# Reshaping a nanobody against a Mesoplasma florum TIR domain-containing protein

A phenylalanine on a strand of the target, a TIR domain-containing protein from Mesoplasma florum, offers a binder both an aromatic ring to lean on and a backbone to pair with. Here we follow a nanobody as it is mutated around that site. All structures and outcomes are computed predictions, and none has been tested experimentally.

Target sequence: MAKNIFISYVHKMNEIDKNKLSNILKLLEYNDCSVKKGEIKEKINDKKIFKEIKINYLSKADITIVLLDQHTMHRKHVDWEIKHSLKLLKKEKLEKIIFLFLKDYSNNNLFSEENCGKRISRIFNNNLASFDYFDNVIKDNKLIDILIKYSFNQNSKNFKGVMYKKLKQNLDCKICEKIN

Starting nanobody: QVQLVESGGGSVQAGGSLRLSCAASGRTISDFAMAWFRQAPGKERENVAVILRIGNQTYYAESVKGRFTISRDNAKNTVYLQMNSLKPEDTAVYYCAAADKDSSALFYPEQYDYWGQGTQVTVSS

This is the structural model for those sequences.
């Protein structure tokens, strides 16, 4: 059976990137089980939206891929999807979490709290996820297949400090506010 | 930019041990993902081990897992490959490599920007 891939991304900023990745995944015979635009009614509240995402989308995923830029950690729904993916990973119901960086940051700052936020920085420091750059995956489709199939140094999993409470609202950011 | 020089190769009996060193100059190894590759005669260069800059995450080819250990010493600007329980199949030229960017998929030679000259390891029966 094809593996189910849930793609977590900032819908208003990264839809084009998500669609490029989804097309590559389909060519590699993976199933994109992400929320498609318009699949969840716009008028329901955030709690009901996330319950729908957990039950009907994340619960089916074998792999979570997160499209990551400096605004990703500002978005409450992306934080909620990441935290729930960590819960599934801890329960051995999710195989892995993969981060694809959308921007080319300096290596010195790549996993800093400034670049990716507290939860994601701790995920990397605790060896709970794999990663690459989005542009590399687009240029060489074999790389995402390798990331999905290969377990990179995950002999022990340490969830200390990553399961703290989820964001209640989007964090303040002038760029994020312009797209709302 | 960065120059890499391997040392510590040689001949050893099966079951023996060697430690390879990769001394860097020009730039600090803390800026790079570092790897060991090897190439046996008539074969393509293959990844043996990777150590990422961030988190010191490591990867090993299945054929060497449990026998080889990659490590770095930033103070000496040197990367090591400790090779234990050596087998004749480990006979190859071993290369040190550095990449400007970390990735969980750094298995291919084309992803590495800087290379050493190689050091021969020969394991006899």
């Amino acid at each position: 059976m094809a593996k189910n891939i849930f793609i977590s991304y900032v819908h208003k900023m990264n839809e084009i990137d998500k669609n490029k990745l989804s097309n590559i995944l389909k060519l590699l015979e993976y199933n994109d089980c992400s929320v498609k635009k318009g699949e969840i009614k716009e008028k329901i509240n955030d709690k009901k939206i996330f319950k729908e995402i957990k039950i009907n989308y994340l619960s089916k995923a074998d792999i979570t891929i997160v499209l990551l830029d400096q605004h990703t950690m500002h978005r409450k729904h992306v934080d909620w999807e990441i935290k729930h993916s960590l819960k599934l990973l801890k329960k051995e119901k999710l195989e892995k979490i993969i981060f694809l960086f959308l921007k080319d940051y300096s290596n010195n700052n790549l996993f800093s709290e400034e670049n990716c936020g507290k939860r994601i920085s701790r995920i990397f420091n605790n060896n709970l996820a794999s990663f690459d750059y989005f542009d590399n995956v687009i240029k060489d489709n074999k790389l995402i297949d390798i990331l999905i199939k290969y377990s990179f140094n995950q002999n022990s999993k340490n969830f200390k400090g990553v399961m703290y409470k989820k964001l209640k609202q989007n964090l303040d950011c002038k760029i994020c506010e312009k797209i709302n | 930019q960065v120059q890499l020089v391997e040392s510590g190769g040689g001949s050893v009996q099966a079951g023996g041990s060697l430690r390879l060193s990769c001394a860097a100059s020009g730039r600090t190894i803390s800026d790079f993902a570092m790897a060991w590759f090897r190439q046996a005669p008539g074969k393509e260069r293959e990844n043996v081990a990777v150590i990422l800059r961030i988190g010191n995450q490591t990867y090993y080819a299945e054929s060497v897992k449990g026998r080889f250990t990659i490590s770095r010493d930033n103070a000496k600007n040197t990367v090591y490959l400790q090779m234990n329980s050596l087998k004749p199949e480990d006979t190859a030229v071993y290369y040190c490599a550095a990449a400007d960017k970390d990735s969980s998929a750094l298995f291919y030679p084309e992803q590495y920007d800087y290379w050493g000259q190689g050091t021969q390891v020969t394991v006899s029966s």

Numbering runs sequentially along each chain, without an antibody scheme. The phenylalanine is target Phe131, and Ser104 in the binder's CDR3 hydrogen-bonds to its backbone. Further along CDR3, Phe107 and Tyr108 cover a largely hydrophobic surface including target Leu143, Ile146, Tyr150 and Phe152, while CDR2 reaches target Asn107, Phe124 and Asn127. Each variant is built from, and compared with, the working design, meaning the best so far.

## Gly55Asn

Gly55Asn is evaluated for its effect on binding, and the prediction is favorable. In CDR2, glycine only grazes target Asn127. Asparagine rests against target Asn125 and hydrogen-bonds to its side chain and backbone, while binder Ile54 gains contact with target Phe124. An amide can both donate and accept hydrogen bonds, which probably suits this polar spot. Asn55 joins the working design.

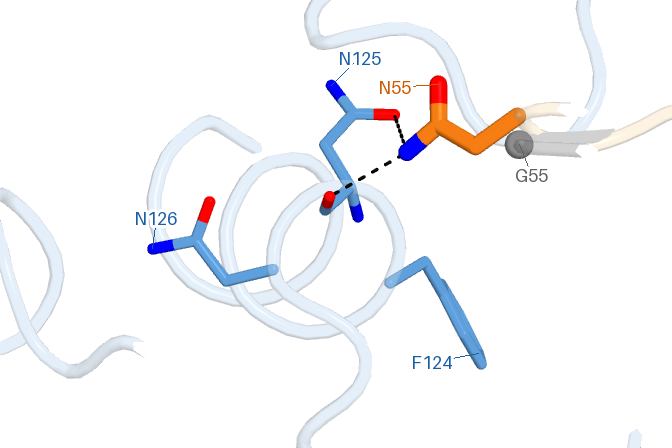
Gly55Asn beside target Phe124, Asn125 and Asn126, with the old side chain gray, the new one orange and target residues blue. These views use one predicted model apiece and draw its polar contacts as dashes; the discussion ignores those that don't recur across predictions.

## Arg53Lys/Asp102Ser

With Arg53Lys/Asp102Ser, predicted affinity is sharply down. In CDR2, Arg53 hydrogen-bonds to target Asn108, whereas lysine finds no lasting partner. In CDR3, Asp102 lies against target Phe131, which serine only brushes. The binder shifts, and its Lys101 loses a salt bridge to target Asp104. Either mutation could be responsible, and neither is kept.

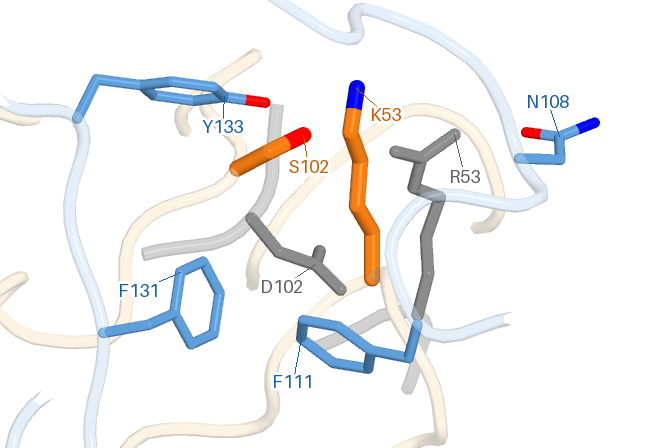
Arg53Lys/Asp102Ser with target Asn108, Phe111, Phe131 and Tyr133.

## Ser104Leu

The modelled effect of Ser104Leu on binding is unfavorable. Binder Ser104 nestles among target Ser130, Phe131 and Phe152, bonding to the Phe131 backbone through both its own backbone and its hydroxyl. Leucine gives this up and meets target Asp132 and Leu147 in a shifted pose. Bulkier and lacking a hydroxyl, it seems unable to sit as closely against the strand. Serine stays.

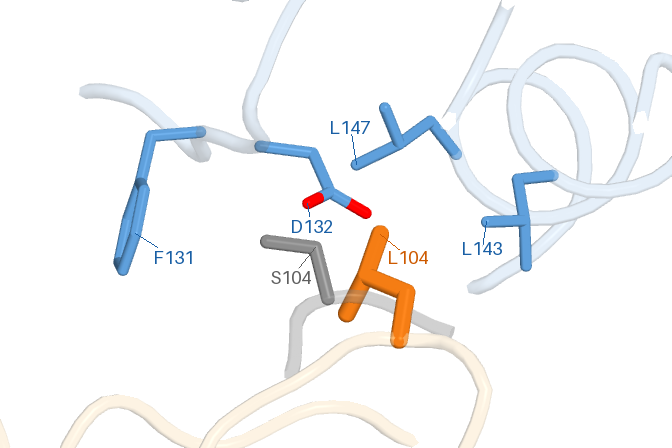
Ser104Leu near target Phe131, Asp132, Leu143 and Leu147, with the old binder laid onto the new pose.

## Asp100Glu/Ala105Ser

Bearing Asp100Glu/Ala105Ser in CDR3, the nanobody is predicted to bind more strongly. Asp100 has no stable partner, but Glu100 hydrogen-bonds through its backbone to target Asn107. Ala105 touches target Ile146 and Leu147; serine touches Leu143 and Leu147 and takes over from binder Ser103 in hydrogen-bonding to target Asp132. A small polar side chain plausibly suits this border between acidic and hydrophobic surface, although the mutations' contributions cannot be separated. Both are carried forward.

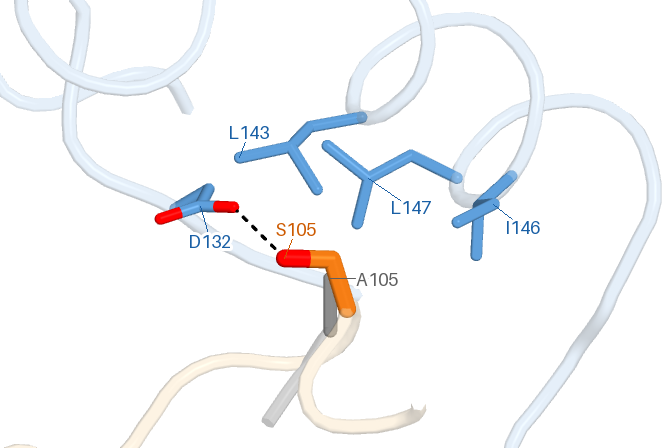
Ala105Ser among target Asp132, Leu143, Ile146 and Leu147.

## Ile54Trp/Ser103Asp/Ser105Arg

For Ile54Trp/Ser103Asp/Ser105Arg, predicted binding worsens greatly. In the working design, Ile54 lies against target Phe111, Phe124 and Phe131, and both serines contact target Asp132. The variant yields no reliable pose, so its contacts cannot be read. Crowding by tryptophan or arginine is possible, as is repulsion between the aspartates. All three mutations are dropped.

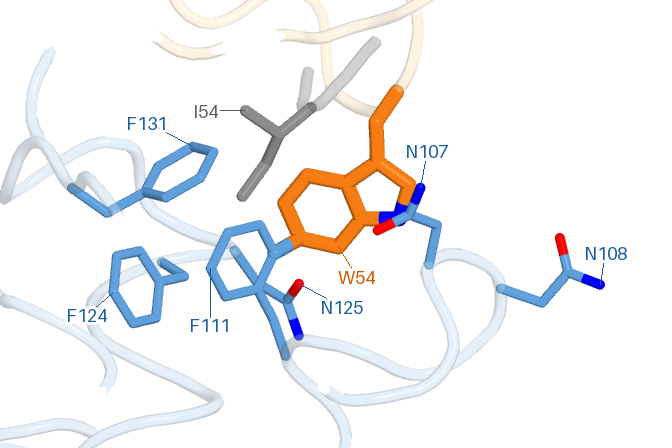
Ile54Trp with target residues including Phe111, Phe124 and Phe131.

## Asp102Leu

When the binder is modified by Asp102Leu, its computed affinity falls steeply. Leucine keeps aspartate's contact with target Phe131 and adds target Asn107 and Leu110. Elsewhere, however, binder Leu52 leaves Phe131, binder Arg53 leaves Asn107, and the salt bridge from binder Lys101 breaks. The extra local packing may come at the expense of the surrounding interface. Asp102 is retained.

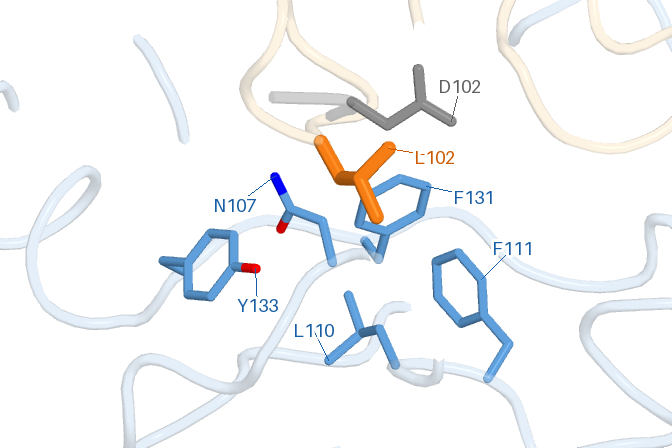
Asp102Leu with target Asn107, Leu110, Phe111, Phe131 and Tyr133.

## Lys101Arg

On evaluation, Lys101Arg is predicted to be neutral for binding. Like lysine, arginine at this CDR3 position pairs with target Asp104 and rests on Tyr133, and its broader charged group also reaches target Asp135 and Asn136. Meanwhile, binder Ile54 trades target Phe124 and Phe131 for Leu110, and binder Asn55 loses its bond to the target Asn125 backbone. Gains and losses may cancel, and the working design keeps lysine.

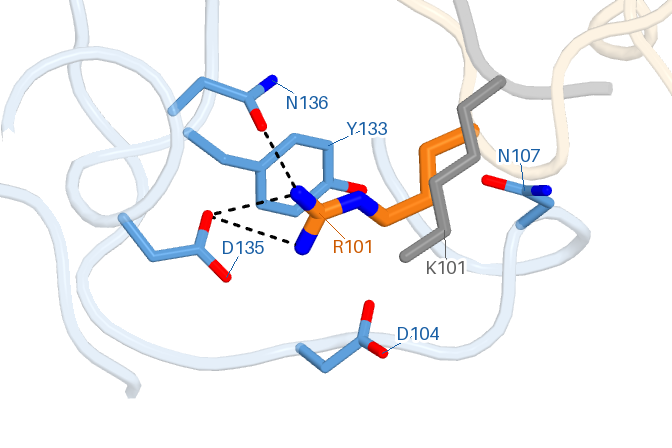
Lys101Arg with target Asp104, Tyr133, Asp135 and Asn136.

## Ser105Lys

Ser105Lys sends predicted affinity far down. Serine bonds to target Asp132 and fits against Leu143 and Leu147, while lysine only skims target Asn136 and Leu143. The binder moves, and its Arg53 and Ile54 lose packing. Despite the nearby acid, the site appears too confined for a long, charged side chain. The mutation is discarded.

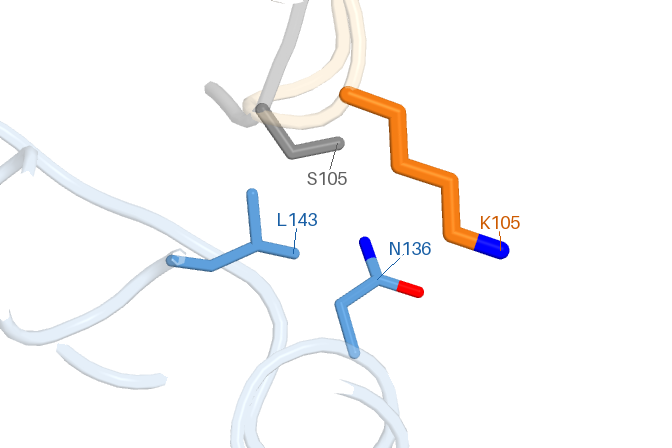
Ser105Lys near target Asn136 and Leu143, with the old binder superimposed on the new pose.

## Ser103Asp

The computed effect of Ser103Asp on binding is unfavorable. This CDR3 serine sits against target Asp132, but aspartate lies against target Tyr133 instead. The pose changes, again costing binder Arg53 and Ile54 contacts. Repulsion from Asp132 is a reasonable inference, and Ser103 remains.

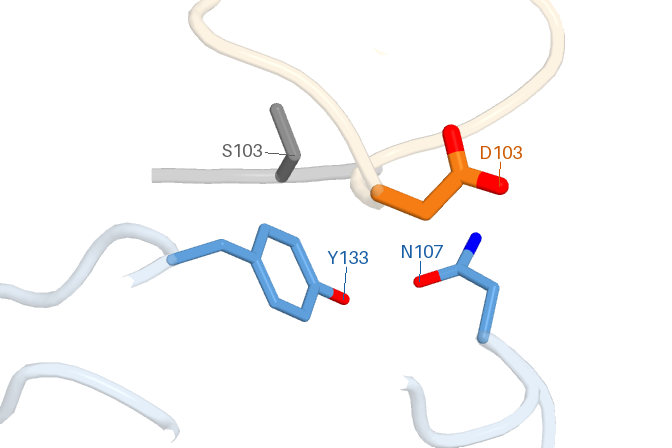
Ser103Asp near target Asn107 and Tyr133, with the old binder laid onto the new pose.

## Gln111Val

Carrying Gln111Val, the nanobody is expected to bind less strongly. Either residue at this CDR3 position only just reaches target Leu143, so local contacts do not explain the result. The pose does shift, with binder Ile54 leaving target Phe124 and Phe131, which suggests an indirect effect. Glutamine is kept.

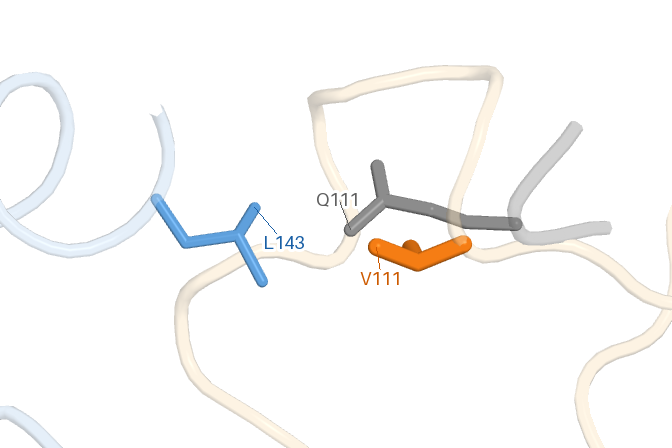
Gln111Val beside target Leu143.

## Asp102Asn/Ser103Pro/Ser104Thr

Under Asp102Asn/Ser103Pro/Ser104Thr, modelled binding worsens. The original CDR3 stretch follows target Ser130, Phe131 and Asp132. In the displaced variant, Asn102 and Thr104 make only glancing contacts, Pro103 makes none that persist, and the hydrogen bonds from position 104 to Phe131 disappear. Proline and branched threonine both restrict backbone shape and may spoil the pairing, though no single mutation can be blamed. The working design is unchanged.

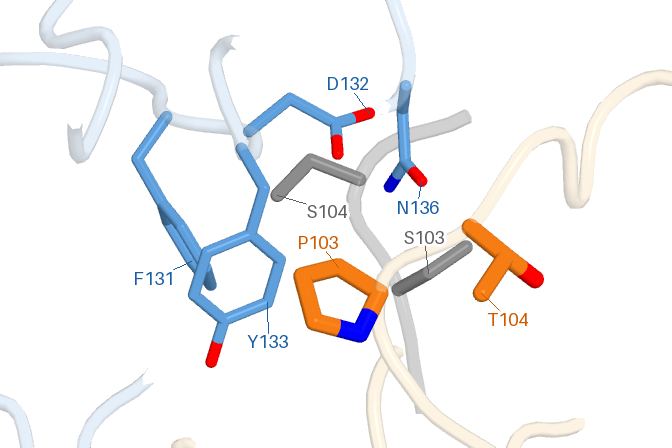
Ser103Pro/Ser104Thr near target Phe131, Asp132, Tyr133 and Asn136, with the old binder overlaid on the new pose.

## Arg53Val

With Arg53Val in CDR2, predicted affinity rises. Valine rests against target Asn107 as arginine does, so this contact needs neither length nor charge. Binder Asp102 gains a backbone hydrogen bond to Asn107, and binder Ile54 exchanges target Phe131 for Leu110. Binder Asn55 bonds to the side chain of target Asn125 but loses its other contacts there. A compact residue may let both loops settle around Asn107. Val53 is adopted.

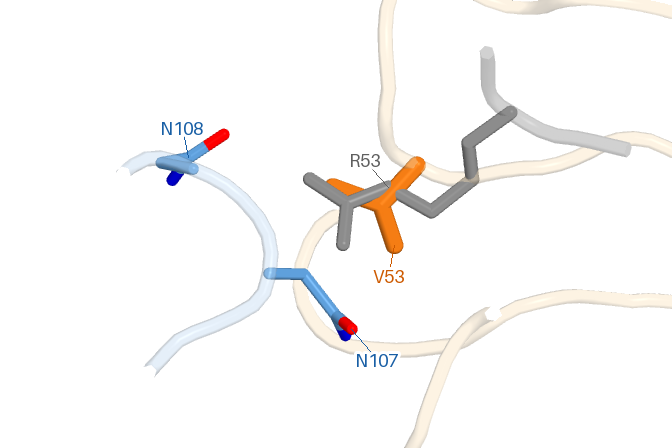
Arg53Val beside target Asn107 and Asn108.

## Asp102Gly

Assessed for binding, Asp102Gly draws a strongly unfavorable prediction. Aspartate contacts target Asn107 and Phe131 and bonds to Asn107 through its backbone, whereas glycine merely grazes target Phe131 and Tyr133. Binder Ile54 also loses target Phe124. Since leucine fares badly too, aspartate's particular shape or charge may help organize CDR3. It stays in place.

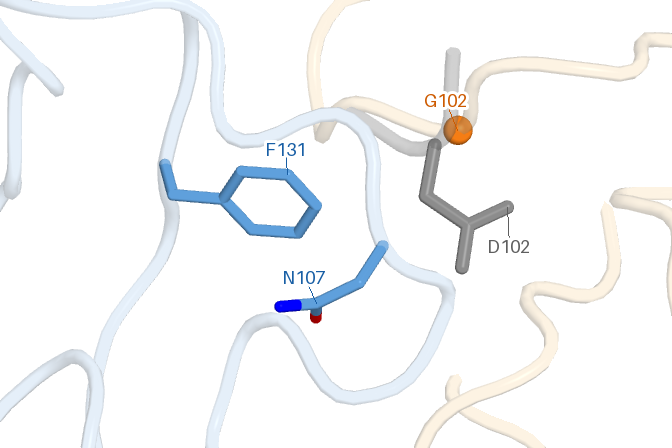
Asp102Gly with target Asn107 and Phe131.

## Gln57Arg/Pro109Glu/Glu110Arg

Predicted affinity is up for Gln57Arg/Pro109Glu/Glu110Arg. In CDR2, Arg57 preserves glutamine's hydrogen bond to target Asn127, and also lies against target Phe124 and bonds to its backbone. In CDR3, Glu110 has no regular partner, but Arg110 forms a salt bridge with target Asp140. Position 109 makes no sustained contact before or after, and binder Asn55 loses its bond to target Asn125. The arginines' reach and charge could explain the gain, but neither is tested alone. All three mutations enter the working design.

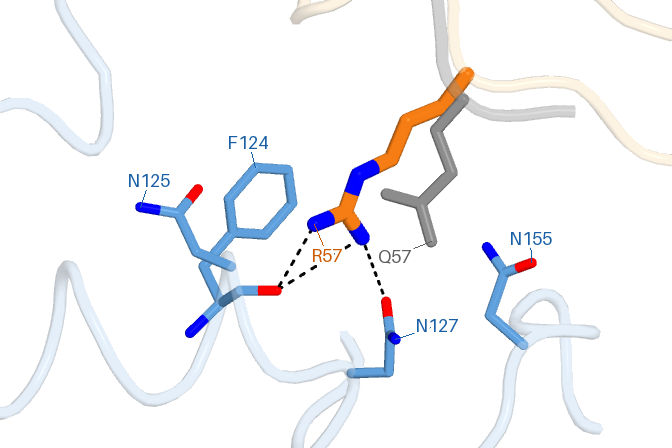
Gln57Arg with target Phe124, Asn125, Asn127 and Asn155.

## Ser105Phe

Ser105Phe has an unfavorable effect on predicted binding. The ring spreads across target Ile146, Leu147, Tyr150, Ser151 and Phe152, but forfeits serine's hydrogen bond to target Asp132. Binder Val50 and Leu52 also lose Phe152, so the ring may compete for surface the binder already uses. Serine is retained.

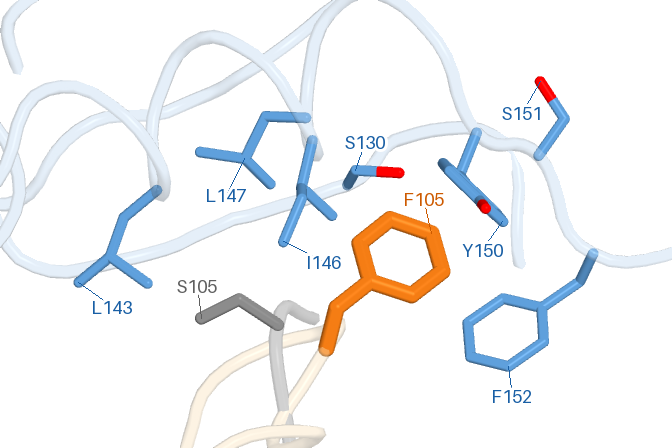
Ser105Phe with target residues including Ile146, Leu147, Tyr150 and Phe152.

## What the target wants from a binder

The best design combines Arg53Val/Gly55Asn/Gln57Arg/Asp100Glu/Ala105Ser/Pro109Glu/Glu110Arg. It is predicted to bind far better than the starting nanobody, and its interface is modelled with confidence.

Final sequence: QVQLVESGGGSVQAGGSLRLSCAASGRTISDFAMAWFRQAPGKERENVAVILVINNRTYYAESVKGRFTISRDNAKNTVYLQMNSLKPEDTAVYYCAAAEKDSSSLFYERQYDYWGQGTQVTVSS

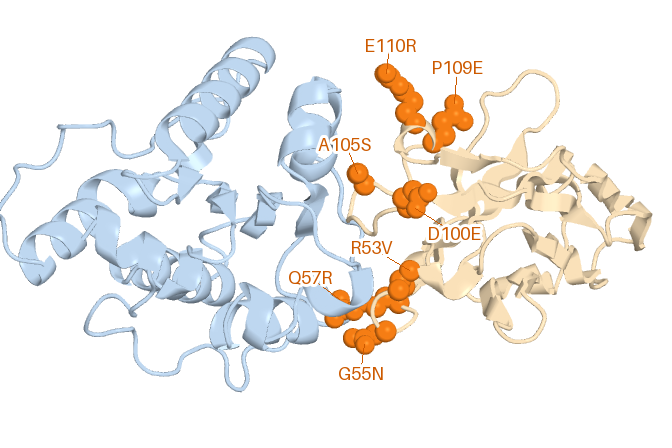
The final complex, with the target pale blue, the binder pale orange and side chains that differ from the start as orange spheres.

The predictions favor a CDR3 that hugs the target strand around Phe131 and Asp132, with aspartate at binder position 102 and small, hydroxyl-bearing serines at 103 to 105. Beside it, the binder's aromatic Phe107 and Tyr108 cover the hydrophobic surface around target Ile146, while binder Val50, Leu52 and Tyr59 gather on target Phe152.

In CDR2, they favor compact valine at 53 next to hydrophobic Ile54, and asparagine over glycine at 55, although its initial hydrogen bonds do not persist. Arginines at 57 and 110, reaching target Phe124 and Asp140 respectively, are supported only within a combined change, as are Glu100 and Glu109.

The predictions argue against replacing binder Asp102, placing an acid at 103, adding bulk at 104 or 105, or putting valine at 111. On this target, they tend not to reward a side chain that gains contacts while dislodging its neighbors.